Student: Which surface of the target does the binder cover? The target is a bacterial HicB-like antitoxin domain protein.

Target sequence: MKKHFPVIIEQDGDGVYIVECPILKGCRSYGHTIDEAMKNIGEAIAVSVEDDFQESDISFIGMRDLELAV

Starting binder, an 85-residue minibinder: SRRERRYLFLGIFARVNRYALEYQEGQEGLEGFSKKQAKKALKAVDEAEENGGSIEELKRLAKNYSEIVQKALNKVIKDVEAELQ

Predicted structure:
């Protein structure tokens, strides 16, 4: 059975992708390409997840970047 | 360099996870380096980052852990340092 893990992807000033799974404490990684970063965070998730991990019944739909003049 | 030190810790984190999965899946990996041991190693990495992010601090903190964790961290540090050279 496949389980779903949200991943936040950011890019730092050197062009390196920094990734994190926010529903798992301390679950982060990086890569020089998005594909590499996604492979690496998948490995971090696999190490972090316990056999008794239970998915929320609240679905992750996405993240948005909202710009406001404040 | 400063940049190399930042990526060194990110690389250490990623490599610890990879070696634990290789061991867990019956591949070569590091002897005895289960997911449980890897989580302990990652705790040491997190603490070293909180304490200034130096390899010397990571090695100092690693001494509080089992021989399996210490050997794994020493191997990972060496491998990641070689990659950044």
């Amino acid at each position: 059975m496949k389980k779903h893990f949200p991943v936040i992807i950011e890019q730092d000033g050197d062009g390196v992708y920094i990734v994190e799974c926010p529903i798992l404490k301390g679950c982060r990684s990086y890569g020089h390409t998005i594909d590499e970063a996604m492979k690496n965070i998948g490995e971090a998730i696999a190490v972090s997840v316990e056999d008794d991990f239970q998915e929320s019944d609240i679905s992750f739909i996405g993240m948005r970047d909202l710009e406001l003049a404040v | 360099s400063r940049r190399e030190r930042r990526y060194l810790f990110l690389g250490i984190f990623a490599r610890v996870n990879r070696y634990a999965l290789e061991y867990q899946e019956g591949q070569e990996g590091l002897e005895g380096f289960s997911k449980k041991q890897a989580k302990k190693a990652l705790k040491a990495v997190d603490e070293a980052e909180e304490n200034g992010g130096s390899i010397e601090e990571l090695k100092r903190l690693a001494k509080n852990y089992s021989e399996i964790v210490q050997k794994a961290l020493n191997k990972v540090i060496k491998d990641v340092e070689a990659e950044l050279q």

Tutor: It covers a strand region carrying Asp12, Val16, Arg28 and Tyr30, a helix including Asn40, Glu43 and Val47, and neighboring loops. The binder reaches them with its first two helices. All structures and binding outcomes here are computed, not measured. Each variant is compared with the parent, the best design so far.

Student: Binder Tyr7 hydrogen-bonds to target Asp12 and Asp14 and rests on Val16, while Phe13 lies against target Arg28. Would Tyr7His + Phe13Trp hurt the grip?

Tutor: No, predicted binding holds steady, so the parent stays. His7 keeps the Asp12 hydrogen bond but only packs against Asp14, while Trp13 reaches target Gly26 as well as Arg28. Small losses and gains may cancel.

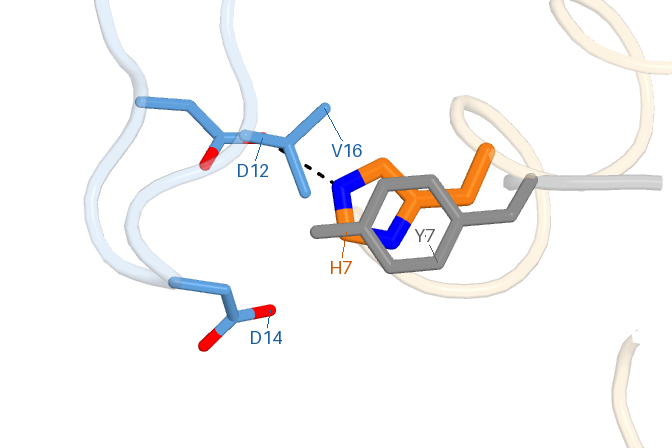
Tyr7His beside target Asp12, Asp14 and Val16, with the old side chain gray, the new one orange and target residues blue. Each close-up shows one of several predicted models, with close polar atoms joined by dashes; the text follows the consensus of the predictions, so the two can differ.

Student: Binder Gly11 and Ala14 only graze target Tyr30, with Ala14 also brushing Ser29. Does Gly11Ala + Ala14Gln bind better?

Tutor: Yes, predicted binding goes up, and this becomes the parent. Ala11 packs against Tyr30, and Gln14 hydrogen-bonds to target Ser29, Asn40 and the Tyr30 backbone. Both plausibly fill underused space, and alanine favors a helix more than glycine does, but their contributions can't be separated.

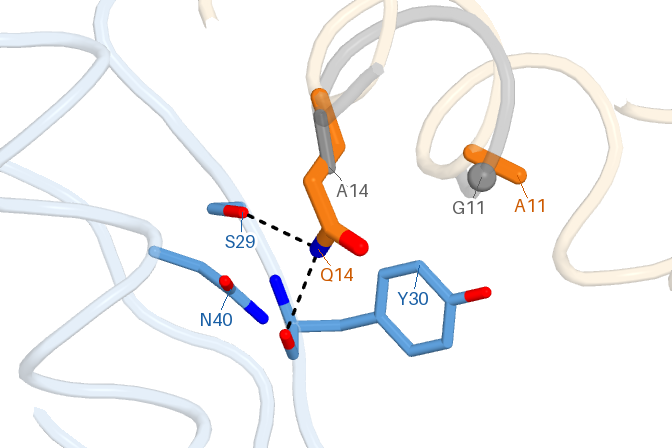
Ala14Gln and Gly11Ala with target Ser29, Tyr30 and Asn40.

Student: Binder Ala20 lightly touches target Val47. What happens with Ala20Lys?

Tutor: Predicted binding drops sharply, and the complex no longer has a reliable modelled arrangement. There are no new contacts to interpret, though a long, charged side chain may fit poorly beside that nonpolar valine.

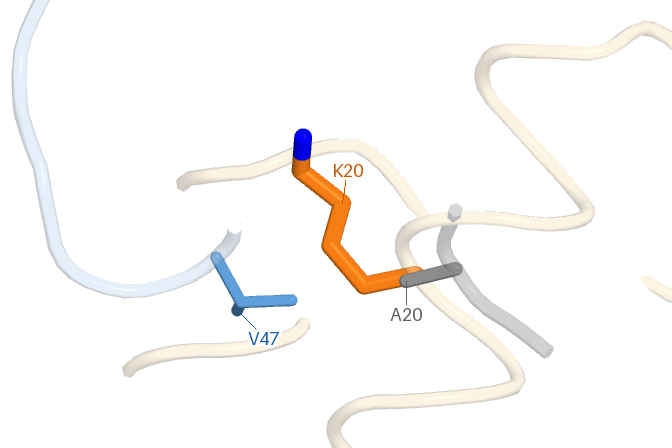
Ala20Lys near target Val47.

Student: In the parent, binder Arg6 forms salt bridges with target Asp12 and Asp14. Could Arg6Asn give a tighter hold?

Tutor: No, the predicted hold is looser. Asn6 makes no lasting contact with the target, probably because it lacks both the reach and the positive charge this acidic patch calls for.

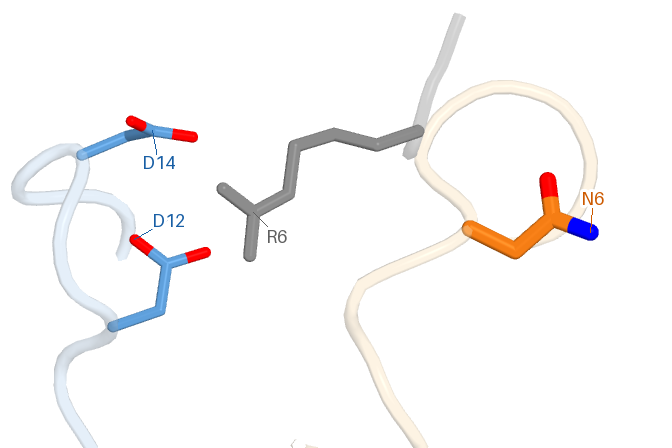
Arg6Asn with target Asp12 and Asp14.

Student: Binder Lys35 packs on target Val47 and hydrogen-bonds to the Ala46 and Val49 backbone. Binder Lys39 contacts target Ser48, including its backbone, and pairs with Glu50. Would Lys35Arg + Lys39Arg weaken the grip?

Tutor: No, binding is expected to stay level, and neither is adopted. Arg35 keeps the backbone bonds but leaves Val47. Arg39 bonds to the Val47 backbone and lies along Val47, Ser48 and Glu50, without the salt bridge. It looks like an even trade.

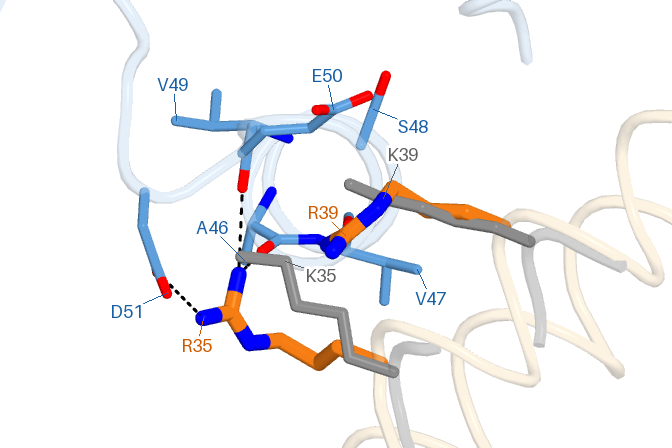
Lys39Arg and Lys35Arg beside the target stretch from Ala46 to Asp51.

Student: Binder Phe13 rests on target Arg28. Does Phe13Met improve binding?

Tutor: Yes, computed binding rises, and Met13 joins the parent. It packs against the same arginine, so the contacts don't explain the gain. A flexible side chain may settle there more easily than a rigid ring.

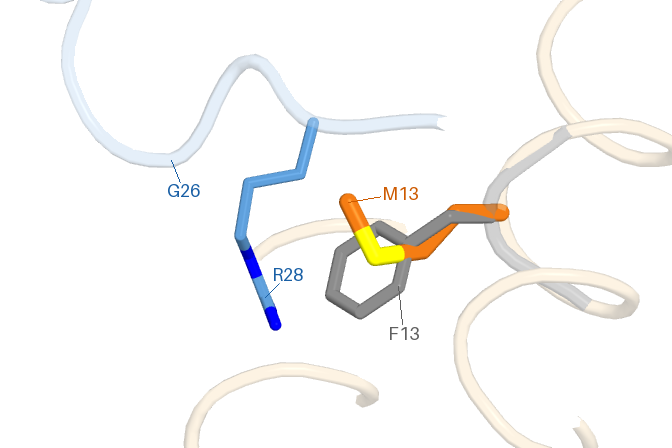
Phe13Met with target Gly26 and Arg28.

Student: Binder Glu22 has no stable target contact, and Lys39 still engages target Ser48 and Glu50. What does Glu22Ala + Lys39Arg do?

Tutor: Predicted binding increases, and both are carried forward. Ala22 stays clear of the target, while Arg39 again bonds to the Val47 backbone and packs along Val47, Ser48 and Glu50. Binder Arg18 also no longer sits near the target's own Lys39, perhaps easing repulsion. Since Arg39 brought no net gain alongside Arg35, I can't credit either substitution alone.

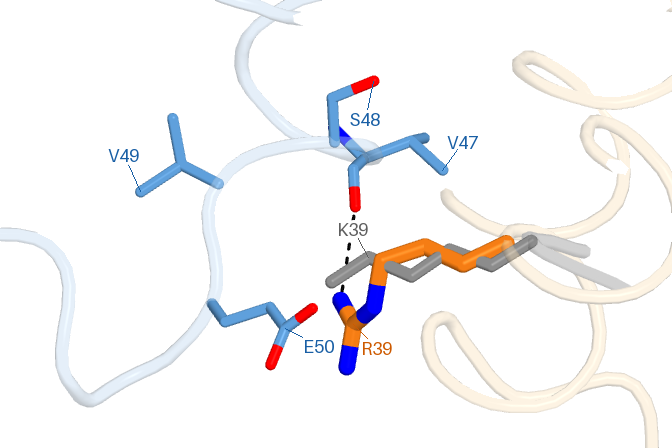
Lys39Arg with target Val47, Ser48, Val49 and Glu50.

Student: Binder Leu10 lies across target Arg28, Ser29 and Tyr30, and Leu42 just brushes Val47. Could Leu10Glu + Leu42Met tighten the hold?

Tutor: No, the modelled hold is far looser. Glu10 forms a salt bridge with Arg28 and keeps Tyr30 but loses Ser29, while Met42 only skims Val47 and Ser48. Burying a charge in place of leucine may cost more than the bridge repays, although Met42 could also disturb the binder.

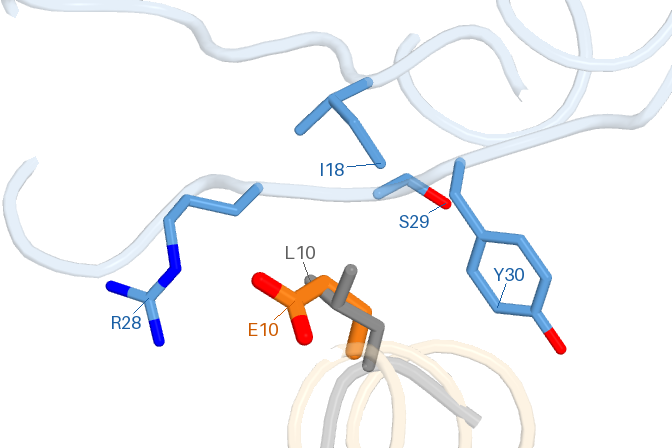
Leu10Glu with target Ile18, Arg28, Ser29 and Tyr30.

Student: Binder Ala11 sits against target Tyr30, and Leu21 against Glu43 and Val47. Would Ala11Asp + Leu21Phe hurt?

Tutor: Yes, it is predicted to weaken binding. Asp11 adds a hydrogen bond to Tyr30, but Phe21 exchanges Val47 for Ala46, and binder Asp46 loses its salt bridge to target Arg28. Either the new charge or the poorer cover of Val47 could be responsible.

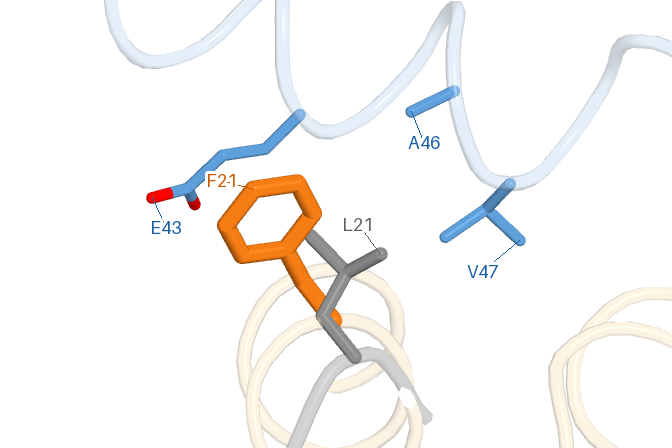
Leu21Phe with target Glu43, Ala46 and Val47.

Student: Binder Ala82, in the fourth helix, makes no steady target contact. Does Ala82Lys bind better?

Tutor: No, predicted binding stays about the same. Lys82 doesn't engage the target either, so its charge presumably matters little. The parent is unchanged.

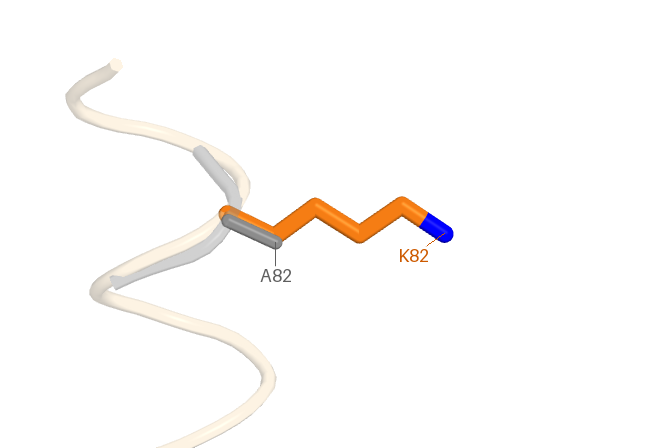
Ala82Lys, with no target residue close enough to draw.

Student: Binder Arg3 now barely reaches target Asp14, and binder Asp46 pairs with target Arg28. What follows from Arg3His + Asp46Tyr?

Tutor: Computed binding stays put, so the parent remains. His3 has no steady contact. Tyr46 gives up the salt bridge but packs on target Lys25 and Gly26 and bonds to the Gly26 backbone, which may compensate.

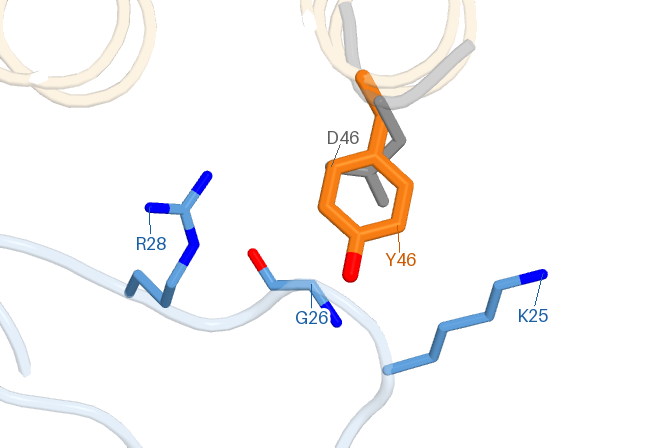
Asp46Tyr with target Lys25, Gly26 and Arg28.

Student: Binder Leu21 covers target Glu43 and Val47, while Arg39 bonds to the Val47 backbone and lies along Val47, Ser48 and Glu50. Could Leu21Trp + Arg39Leu hold tighter?

Tutor: No, a much looser hold is predicted. Trp21 rests only on target Ala46. Leu39 keeps the packing, but its side chain cannot hydrogen-bond. Tryptophan may be too bulky for leucine's spot, and both losses could contribute.

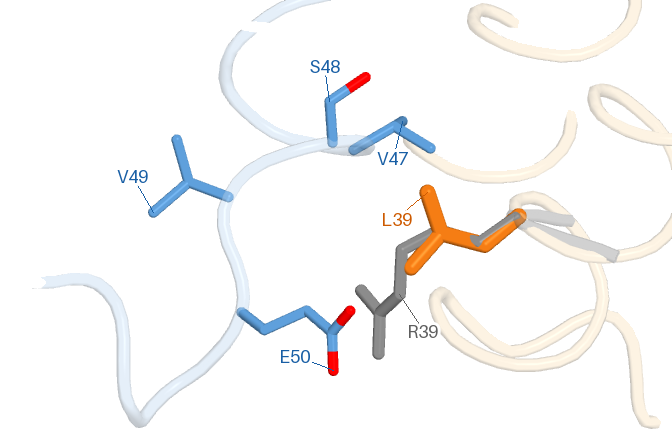
Arg39Leu with target Val47, Ser48, Val49 and Glu50.

Student: Binder Glu49 forms a salt bridge with target Arg28. Would Glu49Asp hurt the grip?

Tutor: No, modelled binding holds steady, and the parent keeps Glu49. The shorter acid still reaches Arg28, suggesting either length serves. Binder Arg6 loses its bridge to target Asp12, without evident cost here.

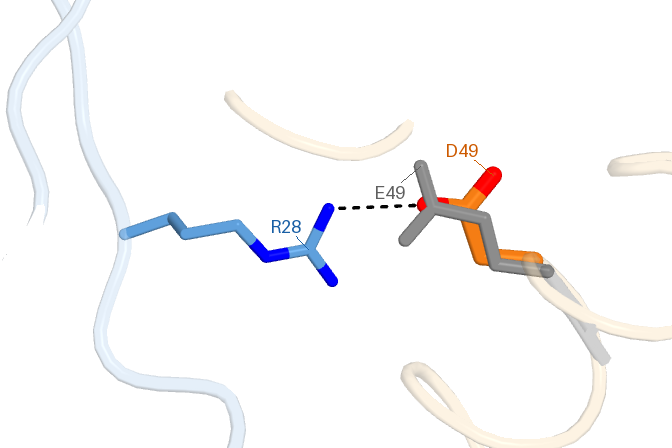
Glu49Asp with target Arg28.

Student: Binder Arg3 grazes target Asp14, and Asn17 sits on target Ala44 and Val47. Does Arg3Gln + Asn17Tyr bind better?

Tutor: No, expected binding is about the same, so neither is kept. Gln3 only brushes Asp14 and Val16. Tyr17 retains the packing and adds a bond to the target's Arg28 backbone, while binder Arg39 stops packing on Val47. The ring seems to fit without a net benefit.

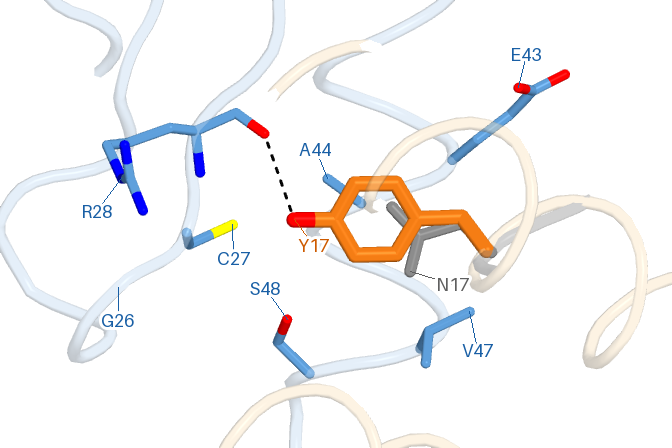
Asn17Tyr with target residues including Arg28, Ala44 and Val47.

Student: Binder Ala20 skims target Val47, and Leu21 packs on Glu43 and Val47. What happens with Ala20Asp + Leu21His?

Tutor: Predicted binding decreases greatly. Asp20 presses against Val47, while His21 leaves it and hardly touches Glu43. Replacing nonpolar cover with a charge probably suits the valine badly, and a new salt bridge from binder Asp46 to target Lys25 doesn't make up the loss.

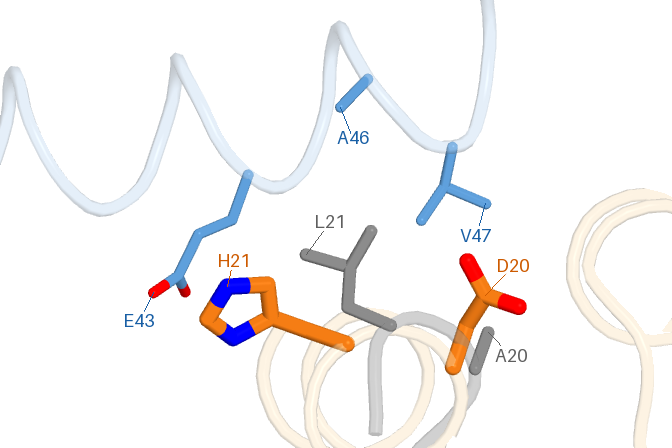
Leu21His and Ala20Asp with target Glu43, Ala46 and Val47.

Student: Starting from that same Ala20 and Leu21 beside target Val47, could Ala20Trp + Leu21Trp give a tighter hold?

Tutor: No, the computed hold is far looser. Trp20 packs on Val47, but Trp21 again trades Glu43 and Val47 for Ala46. Nonpolar bulk apparently isn't enough, and shape seems to matter. Every replacement for Leu21 loses its Val47 contact, though none is tested alone.

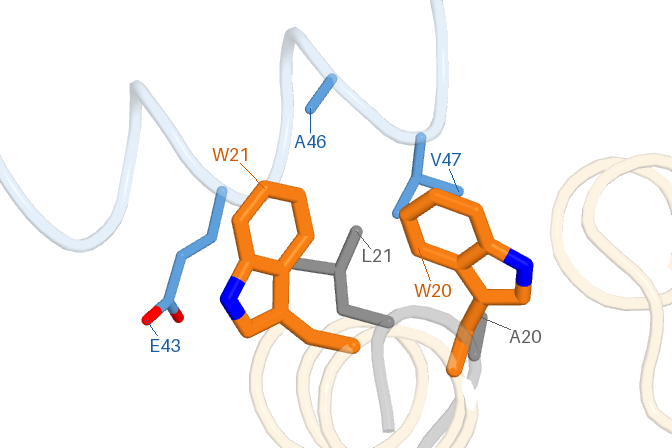
Leu21Trp and Ala20Trp with target Glu43, Ala46 and Val47.

Student: Which design is best overall?

Tutor: The parent carrying Gly11Ala + Phe13Met + Ala14Gln + Glu22Ala + Lys39Arg. It is predicted to bind far better than the start, with a confidently modelled interface.

Final sequence: SRRERRYLFLAIMQRVNRYALAYQEGQEGLEGFSKKQARKALKAVDEAEENGGSIEELKRLAKNYSEIVQKALNKVIKDVEAELQ

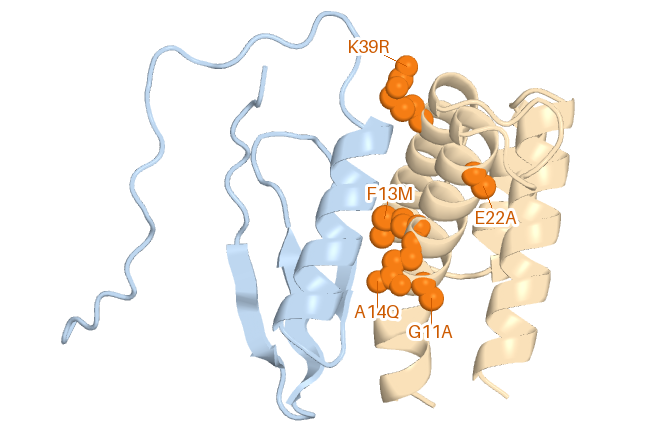
The whole final complex, with the target pale blue, the binder pale orange and side chains that differ from the start as orange spheres.

Student: So what does this target want from a binder?

Tutor: The predictions favor a first helix that fits closely over both the strands and the target helix. On the strand side, that means a long positive residue, Arg6, toward the aspartates, with Tyr7 bonding to target Asp12. Nonpolar Leu10, small Ala11 and flexible Met13 cover target Arg28 through Tyr30, while Gln14 supplies hydrogen bonds. On the helix side, Arg18 meets target Asn40 and Glu43, and Asn17 and Leu21 cover Val47, with Ala20 kept small.

From the binder's second helix, the favored design places Lys35 and Arg39 against backbone at the end of the target helix, and acidic Asp46 and Glu49 near target Arg28. Binder positions 3, 46, 49 and 82 appear tolerant of the changes tried.

The predictions argue against swapping Arg6 for a short neutral residue or putting lysine at 20. Paired substitutions also warn against acids at 10 and 11, bulk or charge at 20, and rings at 21. An extra salt bridge or hydrogen bond is not expected to help when it comes at the expense of close nonpolar packing.